The target was an ankyrin repeat domain-containing protein from an unclassified Wolbachia.

Target sequence: MNRFVTPQYFYRLINFRDQSSESTLLHQAVISNNTDAIEALLKYGANPLLKNKEGNIPLDLAQGNAREALIQSMKDQAQSKKKKVLDVIV

Starting nanobody, numbered sequentially along the chain: QVQLQESGGGLVQAGGSLRLSCAASGNNISNAIMGWYRQAPGKEREFVAGIFLGILTIYADSVKGRFTISRDNAKNTVYLQMNSLKPEDTAVYYCAVFEFLSGNPDDYKSYWGQGTQVTVSS

A model of the two together, with the target as the first chain:
Amino acid sequence: MNRFVTPQYFYRLINFRDQSSESTLLHQAVISNNTDAIEALLKYGANPLLKNKEGNIPLDLAQGNAREALIQSMKDQAQSKKKKVLDVIV
Amino acid sequence: QVQLQESGGGLVQAGGSLRLSCAASGNNISNAIMGWYRQAPGKEREFVAGIFLGILTIYADSVKGRFTISRDNAKNTVYLQMNSLKPEDTAVYYCAVFEFLSGNPDDYKSYWGQGTQVTVSS
Repeated sequence: MNRFVTPQYFYRLINFRDQSSESTLLHQAVISNNTDAIEALLKYGANPLLKNKEGNIPLDLAQGNAREALIQSMKDQAQSKKKKVLDVIV
Repeated sequence: QVQLQESGGGLVQAGGSLRLSCAASGNNISNAIMGWYRQAPGKEREFVAGIFLGILTIYADSVKGRFTISRDNAKNTVYLQMNSLKPEDTAVYYCAVFEFLSGNPDDYKSYWGQGTQVTVSS
């Protein structure tokens, strides 16, 4: 069976939880201190409150630059949502 | 706007190796999905390998263990290292970049290179 992998396939993986660890891509980006991936994942709708098998959300694992990037990106996404709601009302 | 230029194709004996490059101009591709696709004569274009956010790689079953996708953000370039090549790998290889525009998975732009020929002789 020939499977054509599309952009939508990759998009579905944003919040996918690994069968073994239940970690998401955001957990992995935090552990690897990949600040560009943290920012992109949140922009594309990664849910930062998903728990892995040990009950940790990505913030629980974040240290140093990854923690700062995660917090800032979560703030940026929260601000963007507020702005979109206000633009609709106005 | 992203423009893509593939290079590194050519003629190689079975069992040999090639490294394809895809240089992107315009936007930074560090936050995009990048994929390699191939099309042999008389066949449909098929997925080969993809890299998402520098952390998730996906391979077609036919190339797993032989091909490795990677990227160099400083050079805005994505690579496909192809080892243990077989005649069935003969195709035009296309680089593609996909940029999501919103949280809607159907809302994306796609960019394609012009392709590079890979020919594997027995």

All structures and outcomes here were computed, so each change in binding is a prediction rather than a measurement.

## Mutant 1: N31G/F52W

N31G/F52W scored above the starting nanobody and became the reference. In CDR1, Asn31 had packed against target Ala40 and made a backbone hydrogen bond to Tyr44, whereas glycine only grazed the target. In CDR2, Trp52 kept the contacts of phenylalanine with target Phe10, Ile14 and Leu25 and added Tyr11 and Leu41. The larger ring plausibly covered this hydrophobic patch more fully, although neither mutation was tested alone.

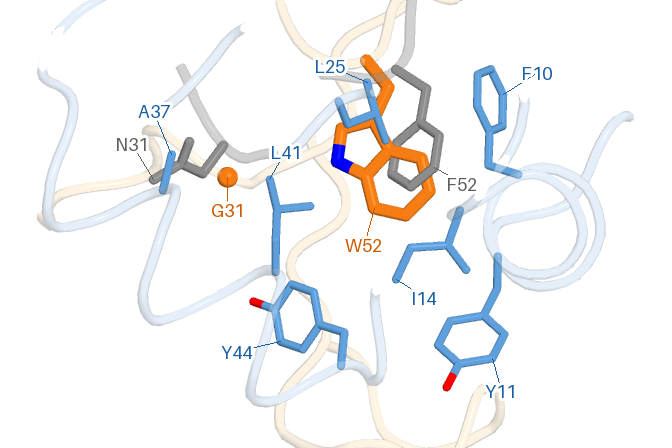
N31G and F52W near target Phe10, Tyr11, Ile14 and Tyr44, with old side chains in gray, new ones in orange and target residues in blue. Here and below, any dashes link polar atoms that lie close in one sampled model; some don't hold up in repeat predictions, and the text doesn't count them.

## Mutant 2: N28D

N28D scored level with the reference and was not kept. Asn28 in CDR1 had touched and hydrogen-bonded to target Asp36, while aspartate, which shares that residue's negative charge, made no stable contact. The hydrogen bond therefore seemed dispensable.

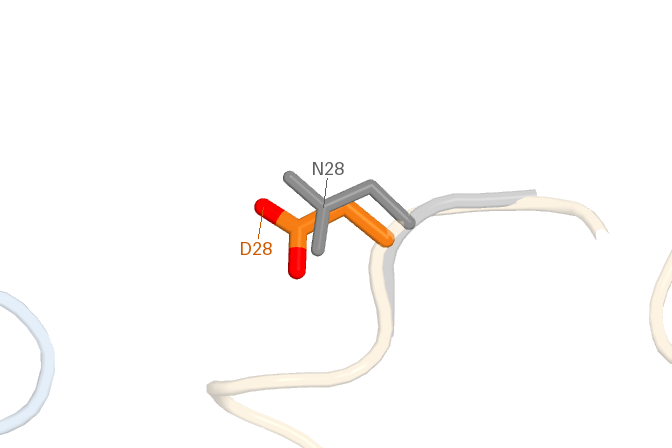
N28D, with no target residue near enough to be drawn.

## Mutant 3: S30M

S30M was predicted to bind better and became the reference. Ser30 in CDR1 had rested against target Asp36 and Ala37, but methionine packed only on Asp36. Elsewhere, binder Ile33 gained target Pro7, and binder Leu56 replaced Leu53 against target Leu25. These mixed changes did not clearly explain the gain.

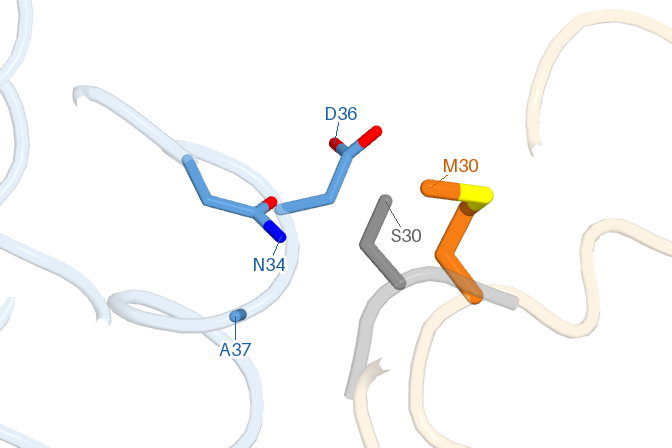
S30M beside target Asn34, Asp36 and Ala37.

## Mutant 4: L56F

With L56F, the score fell far below that of the reference, and the mutation was dropped. Leu56 in CDR2 had packed against target Leu13 and Leu25, but the mutant could not be placed reliably on the target. Phenylalanine is also hydrophobic, so its larger, rigid shape was the likelier problem.

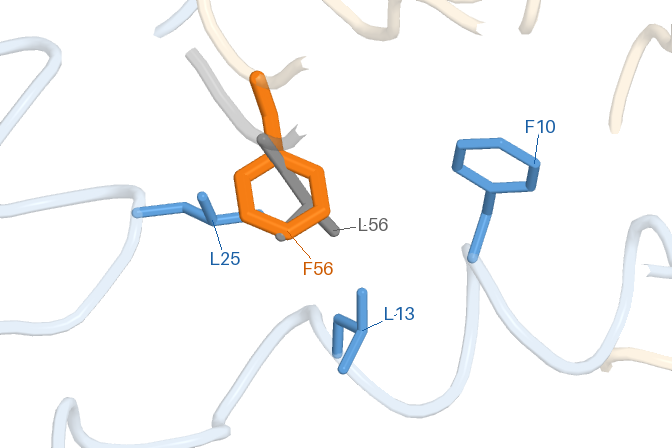
L56F near target Phe10, Leu13 and Leu25.

## Mutant 5: F100I

F100I was inferior by the score, and the reference stood. Phe100 in CDR3 had spanned target Pro7, Tyr11 and Tyr44. Isoleucine kept Pro7 and Tyr11 but no longer reached Tyr44, suggesting that a broad aromatic ring bridged the tyrosines better than a short, branched chain.

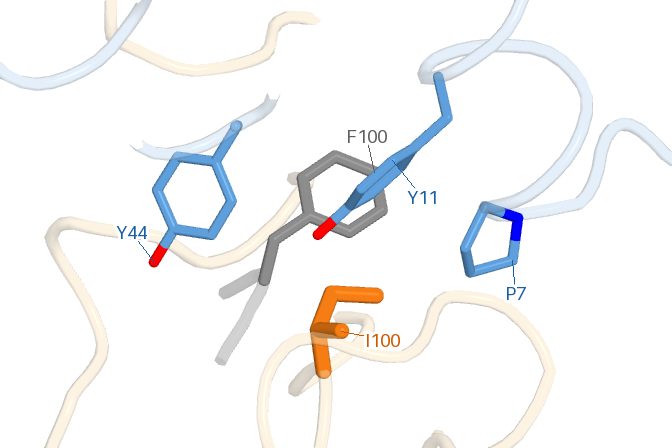
F100I among target Pro7, Tyr11 and Tyr44.

## Mutant 6: I33K/I55M

I33K/I55M was predicted to bind far worse and was discarded. Ile33 in CDR1 had packed on target Pro7 and Phe10, and Ile55 in CDR2 on target Leu25, Gln28 and Ala29. No dependable binding geometry emerged for the mutant. Burying a lysine charge against nonpolar rings was probably costly, though the methionine may also have contributed.

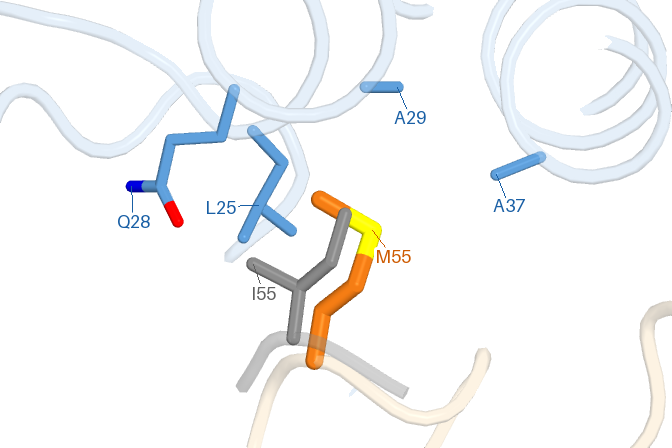
I55M near target Leu25, Gln28 and Ala29.

## Mutant 7: P105G

P105G proved superior by the score and was carried forward. Pro105 in CDR3 had packed on target Tyr11, whereas glycine only brushed Gln8 and Tyr11. Binder Asp106 also lost its hydrogen bond to target Gln8. Lost contacts could not account for a gain, but removing proline's backbone constraint may have let the loop settle more comfortably.

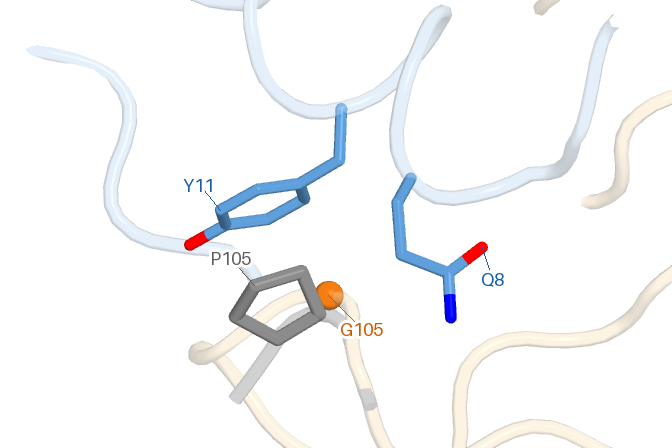
P105G beside target Gln8 and Tyr11.

## Mutant 8: G103P

G103P scored far below the reference, which was retained. Gly103 in CDR3 had made a backbone hydrogen bond to target Tyr11. Proline lost this bond and lay only loosely against Tyr11, Lys43 and Tyr44. Binder residues 52, 53 and 55 also lost packing, so in this sequence the stiffer loop may have disturbed how the whole nanobody sat.

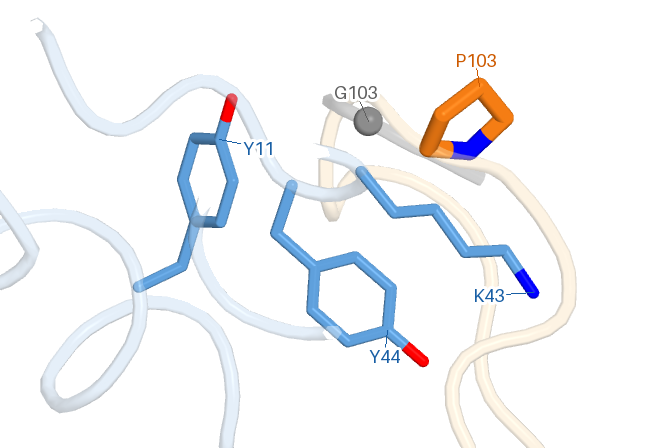
G103P near target Tyr11, Lys43 and Tyr44.

## Mutant 9: L53K/F98L/G105S

L53K/F98L/G105S was far inferior by the score and was set aside. Leu53 in CDR2 had packed on target Ala37 and Leu41, and Phe98 in CDR3 on target Pro7, while Gly105 had made little contact. The mutant's position on the target was uncertain. A charge in the nonpolar site of Leu53 was a plausible cause, but it could not be separated from the other changes.

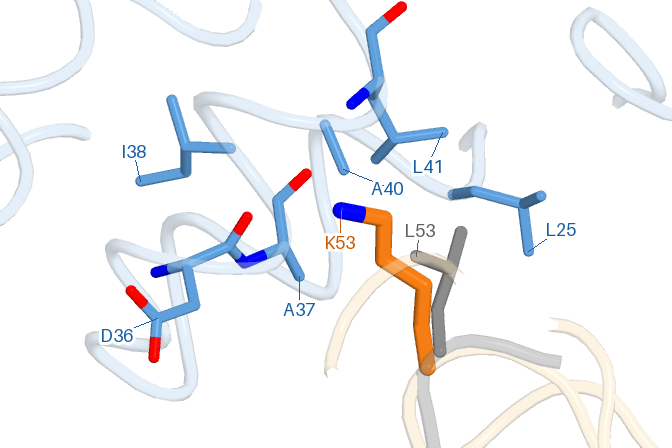
L53K, overlaid on the earlier design's pose, near target Leu25, Ala37, Ala40 and Leu41.

## Mutant 10: I29L/L53F/G103P

Predicted binding improved with I29L/L53F/G103P, which became the reference. Neither isoleucine nor leucine at CDR1 position 29 made stable contact. Phe53 packed on target Leu25, Ala40 and Leu41, where leucine had reached Ala37 and Leu41, and the larger ring may have filled this hydrophobic site better.

Pro103 now preserved the backbone hydrogen bond to target Tyr11, presumably through its carbonyl, since proline has no amide hydrogen. A mutation that had been very costly alone was thus accommodated in a different setting.

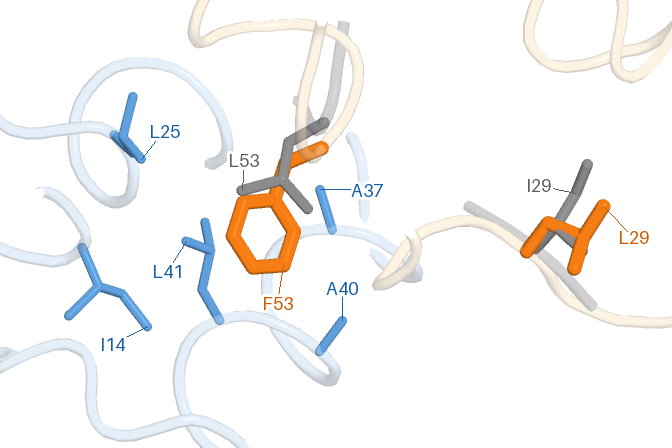
L53F and I29L, with target Ile14, Leu25, Ala40 and Leu41.

## Mutant 11: G31D/F53Y

G31D/F53Y scored far below the reference and was not adopted. Gly31 had lain close to target Ala40 and Tyr44, and Phe53 had packed on target Leu25, Ala40 and Leu41. The mutant gave no reliable model of the complex. Either a new carboxylate near target Asp36 or a hydroxyl in the hydrophobic site could have been responsible.

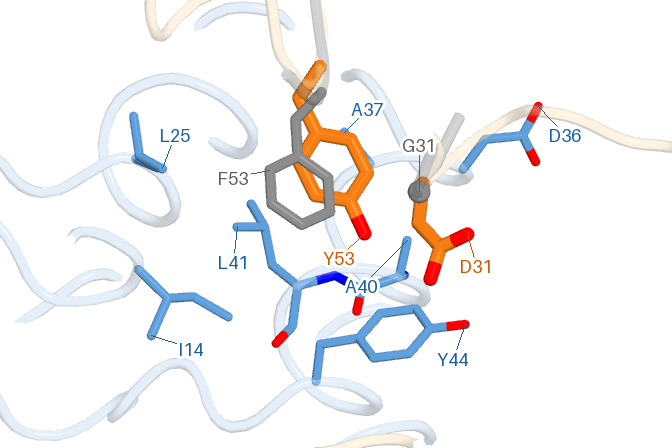
G31D and F53Y, overlaid on the earlier design's pose, near target Leu25, Asp36, Ala40, Leu41 and Tyr44.

## Mutant 12: L56N

For L56N, predicted binding was far worse, and leucine stayed. The packing of Leu56 on target Leu13 and Leu25 gave way to an uncertain binding mode. Asparagine is close to leucine in size but polar. Together with L56F, this suggested that the site required both a nonpolar side chain and a suitable shape.

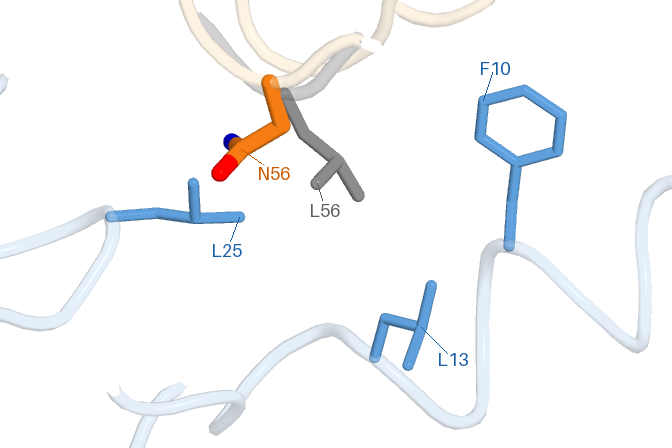
L56N, overlaid on the earlier design's pose, near target Phe10, Leu13 and Leu25.

## Mutant 13: W52F/F100L

By the score, W52F/F100L was far inferior, and it was dropped. Trp52 had covered target Phe10, Tyr11 and Ile14, but phenylalanine reached only Phe10. Leu100 packed on target Tyr44 and made a backbone hydrogen bond to it, yet lost Pro7 and Tyr11. Both smaller side chains had thus withdrawn from Tyr11, and the thinner packing probably explained the decline.

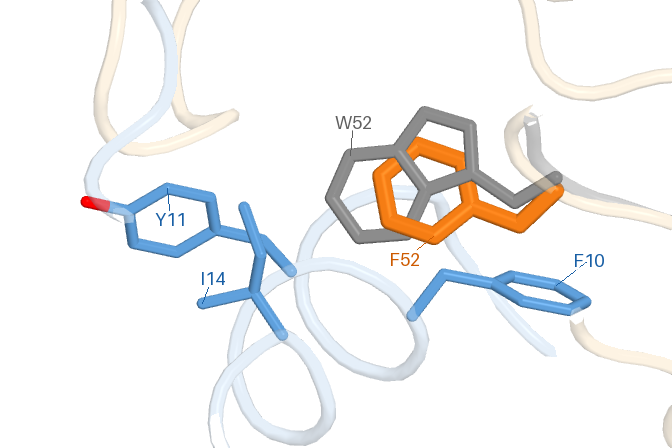
W52F beside target Phe10, Tyr11 and Ile14.

## Mutant 14: F98Y/F100N

F98Y/F100N was predicted to bind far worse, leaving the reference unchanged. Tyr98 kept the contact of phenylalanine with target Pro7. Asn100 still touched target Tyr11 and Tyr44 and hydrogen-bonded to Tyr11, but lost Pro7. The new bond seemed a poor exchange for an aromatic ring, although the hydroxyl added at position 98 may have carried its own cost.

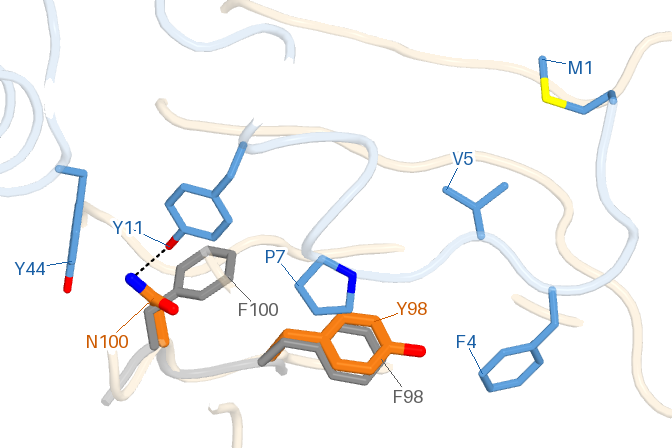
F98Y and F100N near target Pro7, Tyr11 and Tyr44.

## Mutant 15: I58L/F100W

The score for I58L/F100W was about equal to that of the reference, so neither mutation was kept. Leu58 in CDR2 retained the contacts of isoleucine with target Tyr9 and Phe10 and added Leu13. Trp100 spanned target Pro7, Tyr11 and Tyr44, just as phenylalanine had. Both conservative changes appeared to be tolerated, unless their effects cancelled.

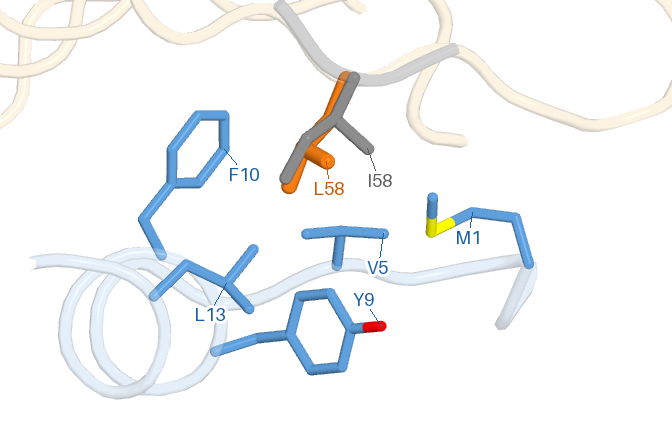
I58L near target Tyr9, Phe10 and Leu13.

## Mutant 16: L56Y/I58L

L56Y/I58L scored far below the reference and was rejected. Tyr56 kept target Leu13 and Leu25 and added Phe10, while Leu58 added target Val5 to Tyr9 and Phe10. Binder Phe53, however, lost target Leu25. Because I58L had been tolerated in the previous mutant, tyrosine was the likelier cause. As with L56F, a ring may have crowded the site, despite the added contacts.

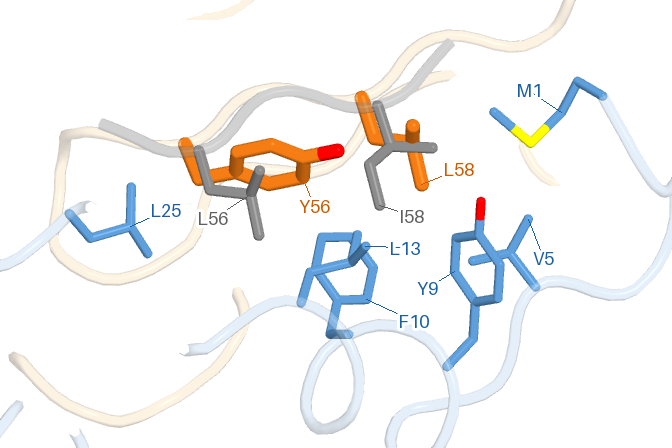
L56Y and I58L near target Val5, Tyr9, Phe10, Leu13 and Leu25.

## Mutant 17: Y108D

Y108D was predicted to bind far worse, and tyrosine was retained. Tyr108 in CDR3 had packed on target Pro7, whereas the mutant found no convincing placement. Aromatic rings pack well against proline, and a small, charged aspartate probably could not replace that surface.

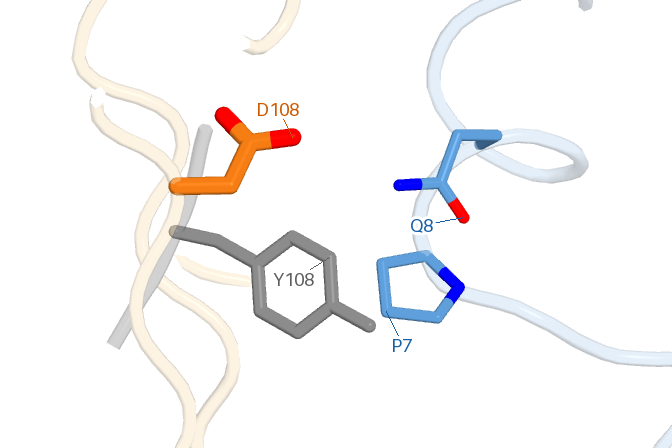
Y108D beside target Pro7 and Gln8.

## Mutant 18: M30E/F100T/P103R

M30E/F100T/P103R came out far inferior by the score and was discarded, with its binding mode unresolved. Met30 had packed on target Asp36, Ala37 and Ala40, so glutamate risked charge repulsion. Threonine removed the ring that had spanned target Pro7, Tyr11 and Tyr44. Arginine replaced the proline whose backbone had bonded to Tyr11, putting a positive charge near target Lys43. Any of these could have contributed.

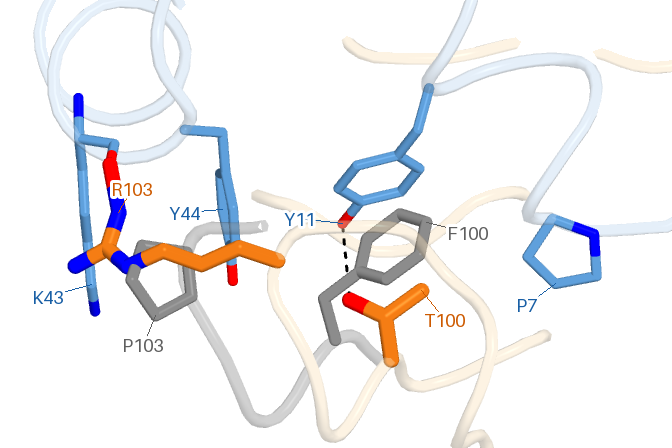
F100T and P103R near target Pro7, Tyr11, Lys43 and Tyr44.

## Mutant 19: S102G/D106R

S102G/D106R scored above the reference and replaced it. Both CDR3 positions were peripheral: residue 102 grazed target Tyr44 before and after, also brushing Tyr11 as glycine, and residue 106 only skimmed target Gln8 in either form. A salt bridge appeared elsewhere, between binder framework Glu44 and target Arg3. Any benefit from either mutation was probably indirect.

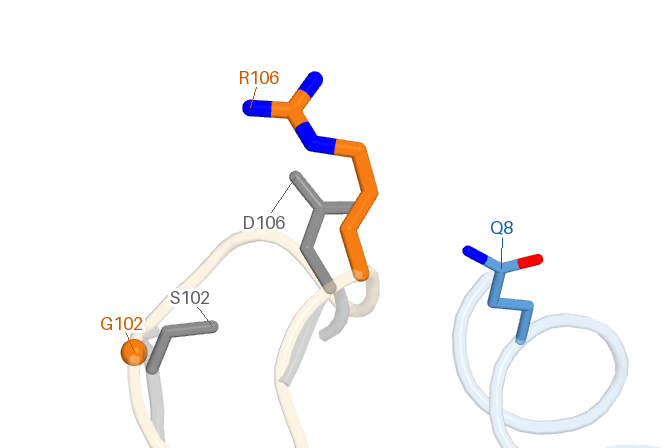
S102G and D106R, with target Gln8.

## The final design

Mutant 19 was the best design overall, scoring far above the starting nanobody with a confidently predicted interface. It carried I29L/S30M/N31G/F52W/L53F/S102G/G103P/P105G/D106R.

Final sequence: QVQLQESGGGLVQAGGSLRLSCAASGNNLMGAIMGWYRQAPGKEREFVAGIWFGILTIYADSVKGRFTISRDNAKNTVYLQMNSLKPEDTAVYYCAVFEFLGPNGRDYKSYWGQGTQVTVSS

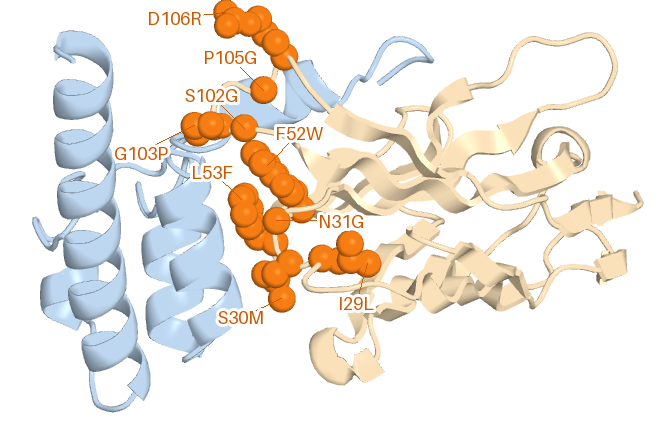
The final complex, with the target in pale blue, the binder in pale orange and side chains that differ from the start as orange spheres.

The predictions favored broad hydrophobic coverage of the target's helices. In CDR2, this meant tryptophan at 52 against target Phe10, Tyr11 and Ile14, and phenylalanine at 53 against target Leu25, Ala40 and Leu41. Beside these rings they favored aliphatic side chains, notably leucine at 56 against target Leu13 and Leu25, with isoleucine retained at 55 and isoleucine or leucine at 58.

In CDR3, the preference was for a large aromatic at 100, bridging target Pro7, Tyr11 and Tyr44. Binder Ile33, Phe98 and Tyr108 completed the packing around target Pro7. At the edges, methionine at 30 and glycine at 105 each improved predicted binding, and the better designs preserved the backbone hydrogen bond from position 103 to target Tyr11.

The predictions argued against a ring or a polar amide at 56, a smaller nonaromatic residue at 100, aspartate at 108, and proline at 103 without accompanying changes. Less certainly, because the evidence came from combined mutations, they also disfavored charged or polar groups at 33 and 53 and acidic residues at 30 and 31, near target Asp36.